Scientist: One phenylalanine stands out at this site, its only aromatic ring apart from a histidine, set in a helix among leucines and charged residues. The target is a DUF721 domain-containing protein from Actinomycetota, possibly just one domain, and the design is a 93-residue minibinder.

Target: MNANRGPQRIDASLEKLLGNLNAPSVDVLDVIFRAWGSIVGPDLAEHTRPGSIDGDLLTVTADDPTWAAEFRWLEKEVVARLAEATGSDRIHRLHVRVSRGS

Starting design: MKFPYEFAFIIKDSKDLKAEVHAFKSESGNIIVLIEVLKKGKPHENIFIPLDENMTEKKAEKMAEKFAKAFLEQVKKGPKNLSKSFSEFLENQ

Computed backbone of the complex, before any changes:
């Protein structure tokens, strides 16, 4: 009735959402966010975190420029580990940026 | 795999453009927000955004709404490097 509200609540159906998207599966996303340390190793995991995912591109946030450079140095290895961990090559591009809010 | 579903809503920008926002919690406790922009009822752009794992559901919903509105604005501008432009916005929040 009150359709003049801003956001409207909707019924959620992950199956319909996945059927309409050309994006990574929920399983791939869960592995990336749940197992980040296994993908990049404990040192990088303490200083980086997975950010947004747009198509085949994962944005990674690093604590400072030194750790961003370290991550970029290992980018090919990280992409390979992403593919192994997720069982998918849908994410094969990385963009590393530095957080300025810490 | 099954996730606890947190919330979902629609933001209508115009007759031909809207954002569907879905949020679910990963097993690590992160809330993952999916923003899908539909143009004329068809998928146009989408983005997945993890939120801070210690964020309350109510705060997460407000933040997701803010991000979805901002993403809609970026989509309307049409930059080629949409994810980079929007990542800059997210960092400033």
């Amino acid at each position: 009735m009150n359709a003049n509200r801003g956001p409207q609540r909707i019924d959620a159906s992950l199956e319909k959402l996945l059927g309409n998207l050309n994006a990574p599966s929920v399983d791939v996303l869960d592995v990336i966010f749940r197992a980040w340390g296994s993908i990049v190793g404990p040192d990088l995991a303490e200083h980086t975190r997975p950010g947004s995912i747009d198509g085949d591109l994962l944005t990674v946030t690093a604590d400072d420029p030194t750790w961003a450079a370290e991550f970029r140095w290992l980018e090919k290895e990280v992409v390979a580990r992403l593919a192994e961990a997720t069982g998918s090559d849908r994410i094969h591009r990385l963009h590393v940026r530095v957080s300025r809010g810490s | 795999m099954k996730f606890p579903y947190e919330f979902a809503f629609i933001i209508k920008d115009s007759k031909d453009l809207k954002a569907e926002v879905h949020a679910f919690k990963s097993e690590s406790g992160n809330i993952i927000v999916l923003i899908e922009v539909l143009k004329k009822g068809k998928p146009h752009e989408n983005i997945f955004i993890p939120l801070d794992e210690n964020m309350t559901e109510k705060k997460a919903e407000k933040m997701a709404e803010k991000f979805a509105k901002a993403f809609l604005e970026q989509v309307k501008k049409g930059p080629k490097n949409l994810s980079k432009s929007f990542s800059e916005f997210l960092e400033n929040q």

Colleague: Every structure and binding effect we discuss is computed, not measured. The starting design has no reliably predicted placement on the target, so its contacts are unknown.

Scientist: The first mutant changes the binder's Lys12 to Arg, in strand 1. In short, what is the expected effect on binding?

Colleague: Essentially none. Arg12 keeps the positive charge and finds no lasting partner on the target, so Lys12 stays.

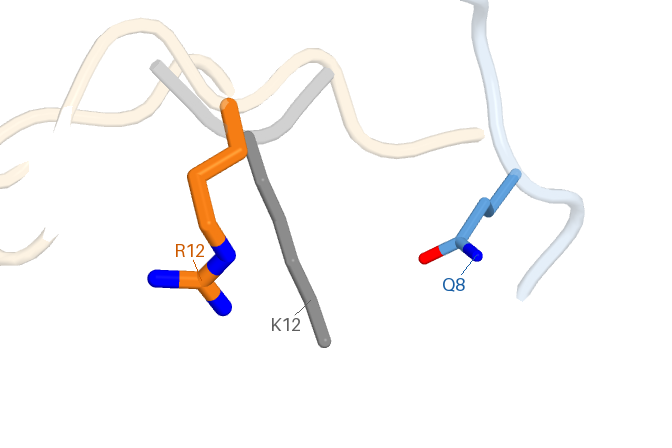
Lys12 to Arg near the target's Gln8, with the old side chain gray, the new one orange and target residues blue. Only one of the repeated predictions is pictured each time, with dashes for its possible hydrogen bonds; only those that persist from model to model count as bonds in the text.

Scientist: Could Phe3 to Asp, in a binder loop, weaken the interaction?

Colleague: Unlikely; it should stay similar. Neither version docks convincingly, so we learn little about trading this ring for a charge, and Phe3 remains.

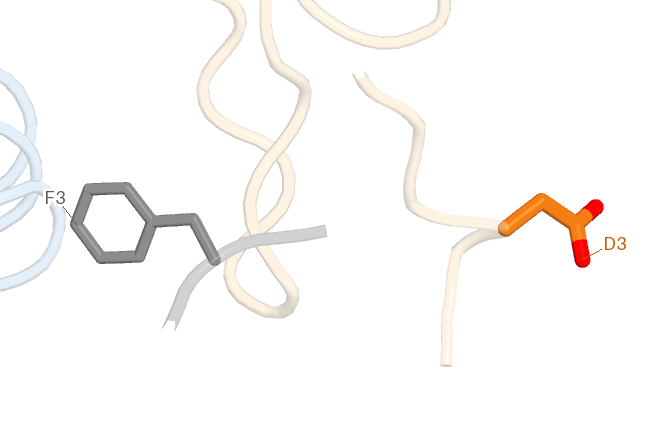
Phe3 to Asp, with the old binder laid onto the new pose and no target residue close enough to draw.

Scientist: True or false: the binder's Phe48 to Tyr, in strand 4, changes binding very little.

Colleague: False; predicted binding deteriorates. The placement is still uncertain, so contacts cannot explain what the added hydroxyl costs. The mutant is dropped.

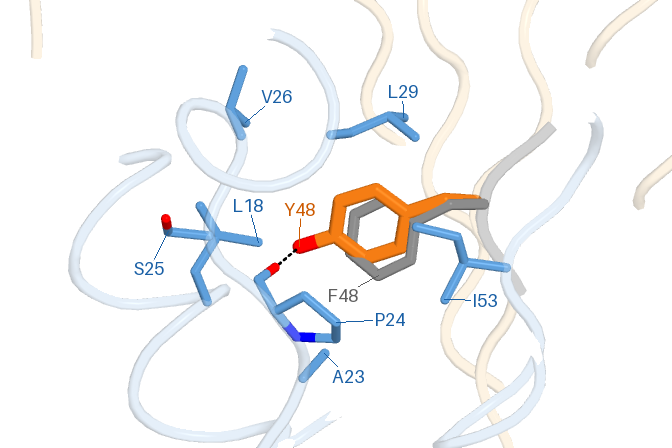
Phe48 to Tyr among the target's Leu18, Ala23, Val26, Leu29 and Ile53.

Scientist: What should we expect from Lys84 to Glu, in the binder's helix 2?

Colleague: Enhanced binding is predicted, making this the best design so far. There is now a credible pose, with Glu84 against the target's His95. That target strand also carries Arg97, so an acid plausibly suits it better than a lysine.

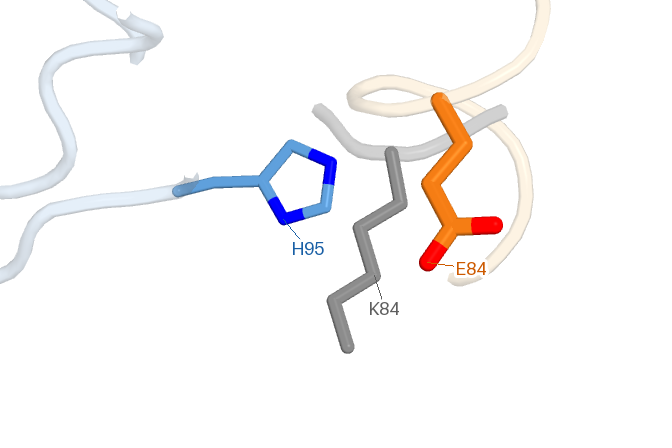
Lys84 to Glu beside the target's His95.

Scientist: In strand 4, the binder's Glu45 lies near a like charge, the target's Asp54. Could Glu45 to Tyr weaken binding?

Colleague: Unlikely; the prediction hardly moves. The charge pairing goes, but Tyr45 makes no stable contact. The binder's Phe48 gains the target's Ile53 while the binder's Ile47 loses Asp54, perhaps an even trade. Glu45 stays.

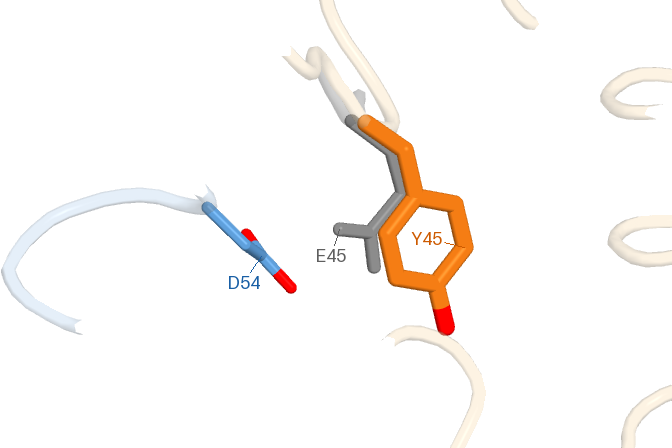
Glu45 to Tyr near the target's Asp54.

Scientist: The binder's Phe24, in strand 2, rests on the target's Leu14 and Val26. True or false: Phe24 to Leu makes little difference.

Colleague: False; computed binding falls sharply, and the pose becomes unreliable. Leucine is also hydrophobic, but probably lacks the ring's reach and breadth across those two residues. We keep Phe24.

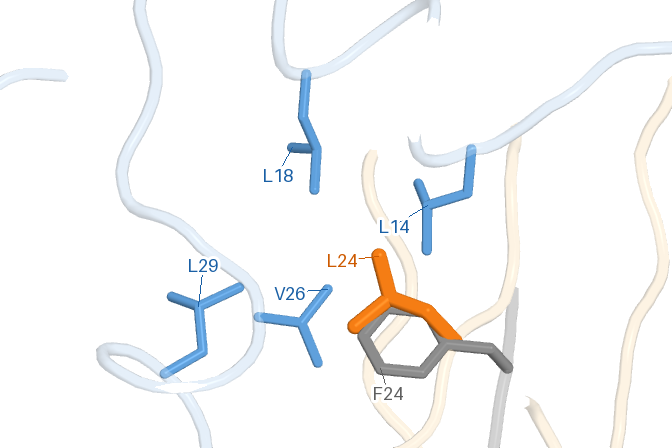
Phe24 to Leu, laid onto the earlier design's pose, with the target's Leu14, Leu18, Val26 and Leu29.

Scientist: The binder's Phe48 now touches the target's Leu18, Ala23 and Leu29, and forms a backbone hydrogen bond with its Ile53. What does Phe48 to Ile do?

Colleague: It is expected to enhance binding greatly, and it is carried forward. Ile48 keeps the backbone bond and nestles against Leu29 and Ile53. The binder's Ile11 gains the target's Pro7, its Ser87 hydrogen-bonds to the target's Ser52, and Glu45 no longer crowds Asp54, though a couple of other contacts go. Given tyrosine's result, this spot seems to prefer a compact, nonpolar side chain, and isoleucine's branching also suits a strand.

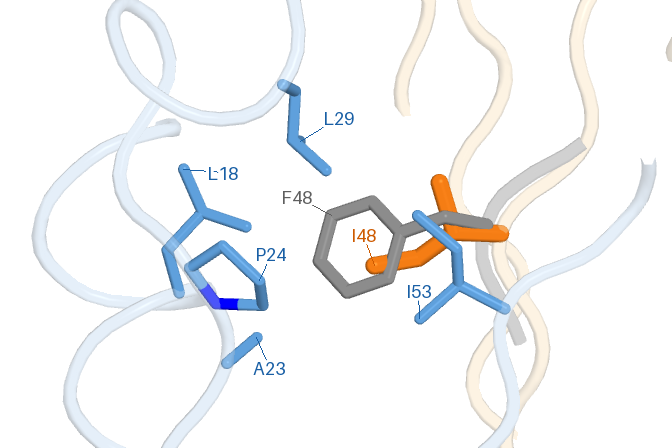
Phe48 to Ile with the target's Leu18, Ala23, Leu29 and Ile53.

Scientist: Ser26, in the binder's strand 2, touches and hydrogen-bonds to the target's Asp30. Could Ser26 to Thr weaken the interaction?

Colleague: Unlikely; it should be much the same. Threonine preserves both contacts, so the hydroxyl is probably what matters. A few contacts elsewhere slip, and Ser26 is retained.

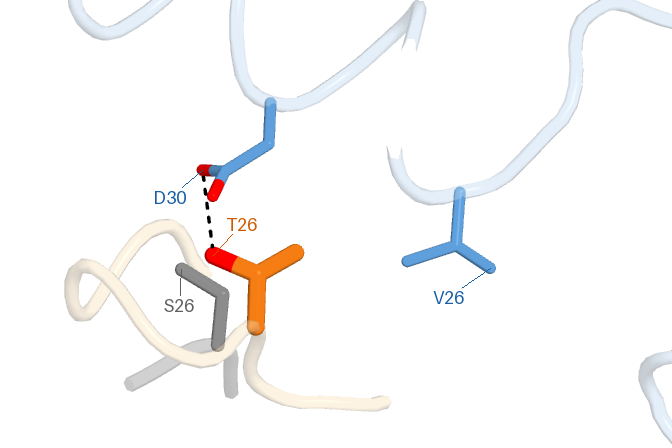
Ser26 to Thr beside the target's Val26 and Asp30.

Scientist: The binder's Lys12 only grazes the target's Gln8. True or false: Lys12 to Pro leaves binding nearly unchanged.

Colleague: False; modelled binding worsens, so it is set aside. Pro12 reaches the target's Arg5, but the binder's Glu45 is back near the like-charged Asp54. Since arginine is tolerated here, proline's rigid backbone and missing amide hydrogen may be disturbing the strand.

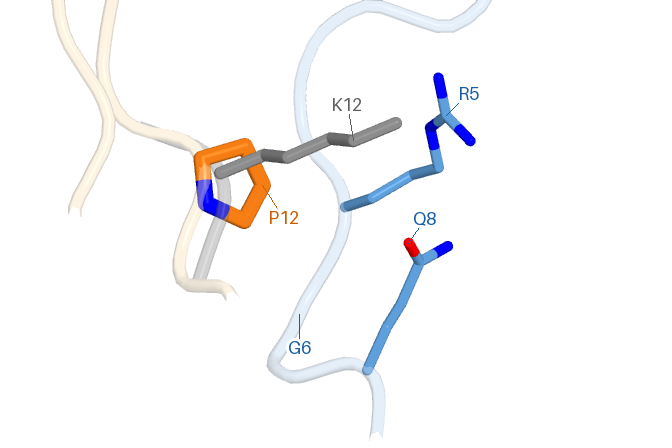
Lys12 to Pro near the target's Arg5, Gly6 and Gln8.

Scientist: This mutant combines Met1 to Ala, Phe9 to Leu, Pro50 to Gly and Lys69 to Glu. On the target, Met1 touches Val26, Phe9 touches Pro7, and Pro50 touches Phe33 and Gly51. Lys69 has no regular partner. What is the expected effect?

Colleague: Greatly diminished binding is predicted, and none is kept. Ala1 loses its contact, and Gly50 only brushes Phe33 and Gly51. Leu9 meets Pro7 and Gln8, while Glu69 skims Pro7. The binder's Asn30 also loses its hydrogen bonds to the target's Asp30. Reduced nonpolar packing is a plausible cause, but no single substitution can be blamed.

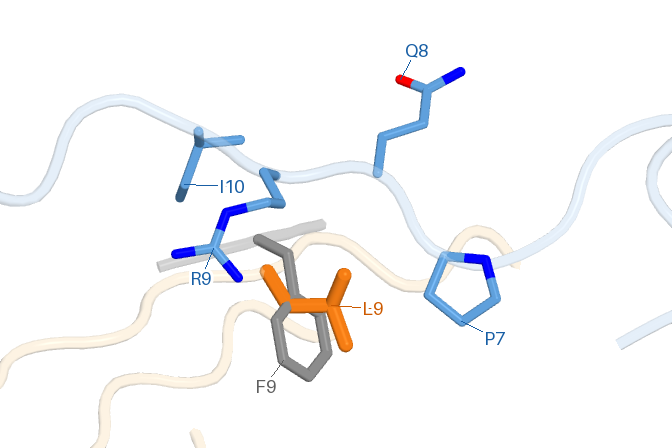
Phe9 to Leu with the target's Pro7, Gln8, Arg9 and Ile10.

Scientist: Could Lys69 to Arg alone, at that unpartnered position in the binder's helix 1, weaken binding?

Colleague: Unlikely; it should remain similar. Arg69 hydrogen-bonds to the backbone of the target's Arg5, but a bond to a probably flexible tail may be worth little. Lys69 stays.

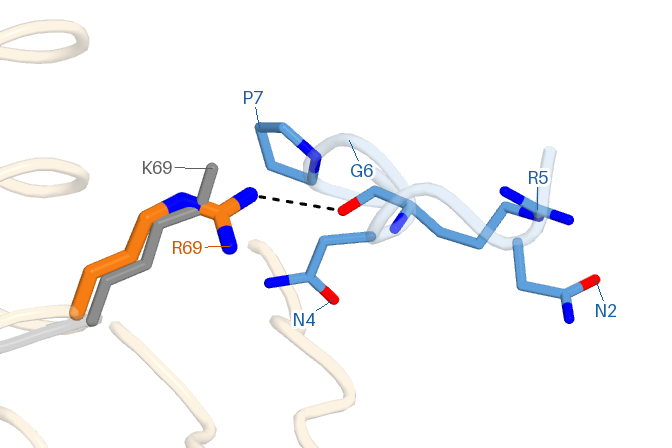
Lys69 to Arg near the target's Asn4, Arg5, Gly6 and Pro7.

Scientist: Ser28, in a binder loop, hydrogen-bonds to the target's Asp30 and leans on its Arg34. True or false: Ser28 to Thr changes little.

Colleague: False; predicted binding declines, so serine remains. Thr28 keeps both interactions and adds packing against Asp30, which leaves the decline unexplained by contacts.

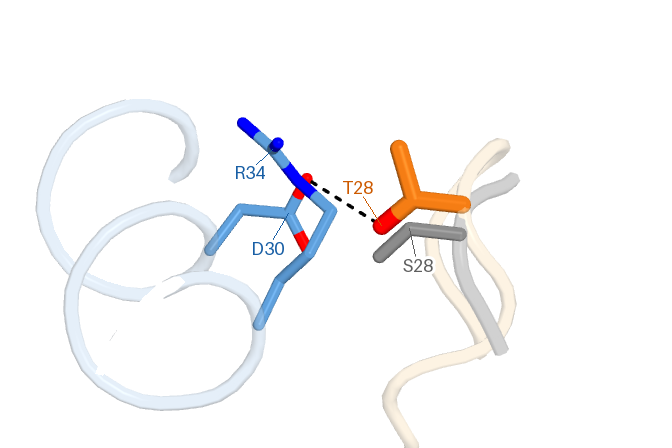
Ser28 to Thr beside the target's Asp30 and Arg34.

Scientist: The binder's Ile49, in strand 4, has no consistent target contact. What is expected of Ile49 to Thr?

Colleague: Stronger predicted binding, and it becomes the best design so far. Thr49 sits against the target's Ser52 and hydrogen-bonds to it, while the binder's Ser87 loses its bond there. The binder's Glu91 also gives up a salt bridge to the target's Arg49 and meets its Ser99. Threonine probably helps by keeping a strand-friendly branch while offering a hydroxyl to a polar neighbor.

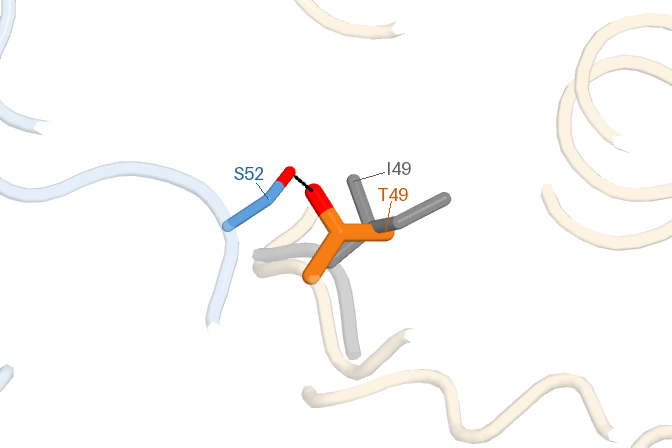
Ile49 to Thr beside the target's Ser52.

Scientist: Take Asn30 to Gln, Ile32 to Val, Pro50 to Ala and Phe86 to Leu together. The binder's Asn30, Ile32 and Pro50 all touch the target's Phe33. Asn30 also hydrogen-bonds to the target's Asp30, Ile32 meets its Leu29, Pro50 meets its Gly51, and Phe86 grazes its Ser52. Could these weaken the interaction?

Colleague: Yes, they likely weaken it severely, and the mutant is discarded. No dependable pose remains. Altering so much around Phe33 may undo its packing, though the substitutions cannot be judged separately.

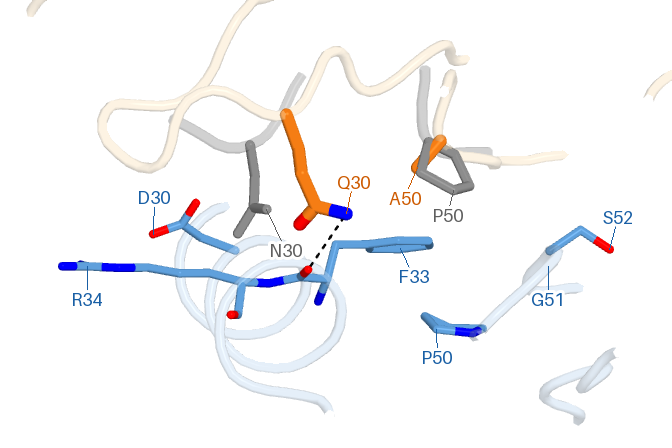
Asn30 to Gln and Pro50 to Ala around the target's Asp30, Phe33, Arg34 and Gly51.

Scientist: Consider Ala8 to Gly, Asn30 to Val, Asn46 to Glu and Glu91 to Asp. Ala8 touches the target's Ile10 and pairs with its backbone, Asn30 sits as before, and Asn46 touches the target's Leu21. Glu91 forms a salt bridge with the target's Arg97 and hydrogen bonds with its Ser99 and the Arg100 backbone. True or false: binding barely changes.

Colleague: False; computed binding improves, and all four are carried forward. Gly8 keeps just the backbone bond. Val30 gives up the hydrogen bonds and lies against the target's Phe33 and Arg34, while Glu46 only brushes its Leu21 and Asp54. Asp91 bridges to both Arg49 and Arg97. That charge pairing and the nonpolar cover on Phe33 could each help, but neither is isolated.

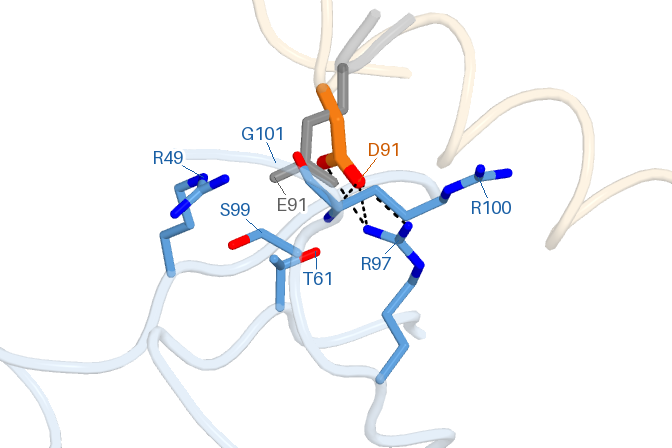
Glu91 to Asp among the target's Arg49, Arg97, Ser99 and Arg100.

Scientist: In this design the binder's Lys12 has no steady partner. What is the expected effect of Lys12 to Pro here?

Colleague: Diminished binding is predicted, so lysine stays. Pro12 skims the target's Asn4, Arg5 and Gly6, while the binder's Pro50 loses the target's Gly51 and Asp91 loses its bond to the Arg100 backbone. Again, proline probably strains the strand.

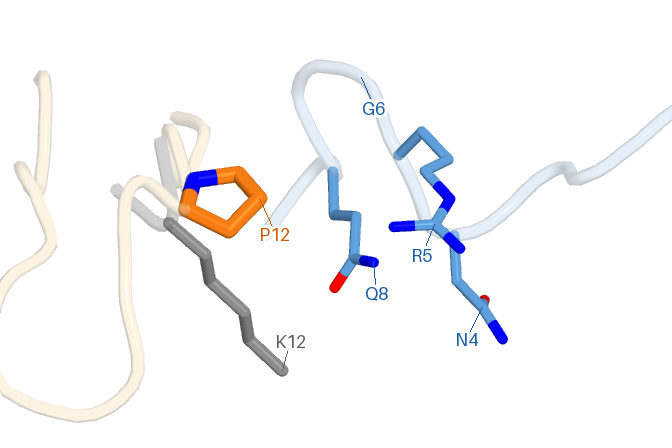
Lys12 to Pro near the target's Asn4, Arg5, Gly6 and Gln8.

Scientist: Which design is best overall?

Colleague: The one carrying Ala8 to Gly, Asn30 to Val, Asn46 to Glu, Phe48 to Ile, Ile49 to Thr, Lys84 to Glu and Glu91 to Asp. It is predicted to bind far better than the start, with a confidently modelled interface.

Final design: MKFPYEFGFIIKDSKDLKAEVHAFKSESGVIIVLIEVLKKGKPHEEIITPLDENMTEKKAEKMAEKFAKAFLEQVKKGPKNLSESFSEFLDNQ

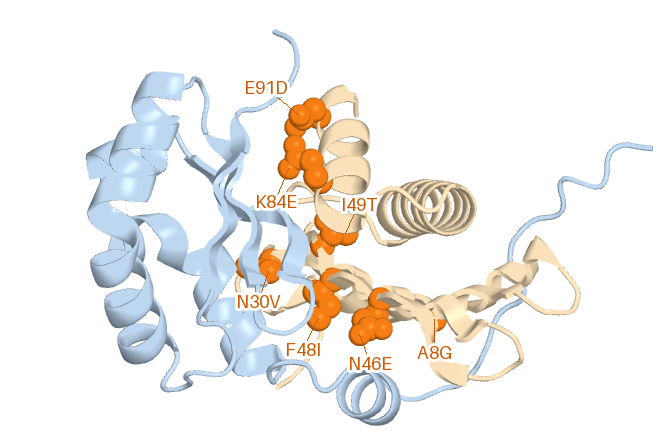
The final complex, with the target pale blue, the binder pale orange and side chains that differ from the start as orange spheres.

Scientist: So what does this target want from a binder?

Colleague: The predictions favor nonpolar side chains fitted to its helices: an aromatic ring at binder position 24 over Leu14 and Val26, a compact isoleucine at 48 against Leu29, and Val30, Ile32 and Pro50 around its Phe33. Binder residues 8, 10 and 48 pair with the backbone of the target's Ile10, Gln8 and Ile53, respectively.

They also favor hydroxyls at binder positions 26 and 28 for the target's Asp30, and at 49 for its Ser52. Acids at 84 and 91 complement the target's His95, Arg97 and Arg49. They argue against proline at binder position 12, leucine at 24, aromatic bulk at 48, threonine at 28 and, more tentatively, shrinking the side chains around the target's Phe33.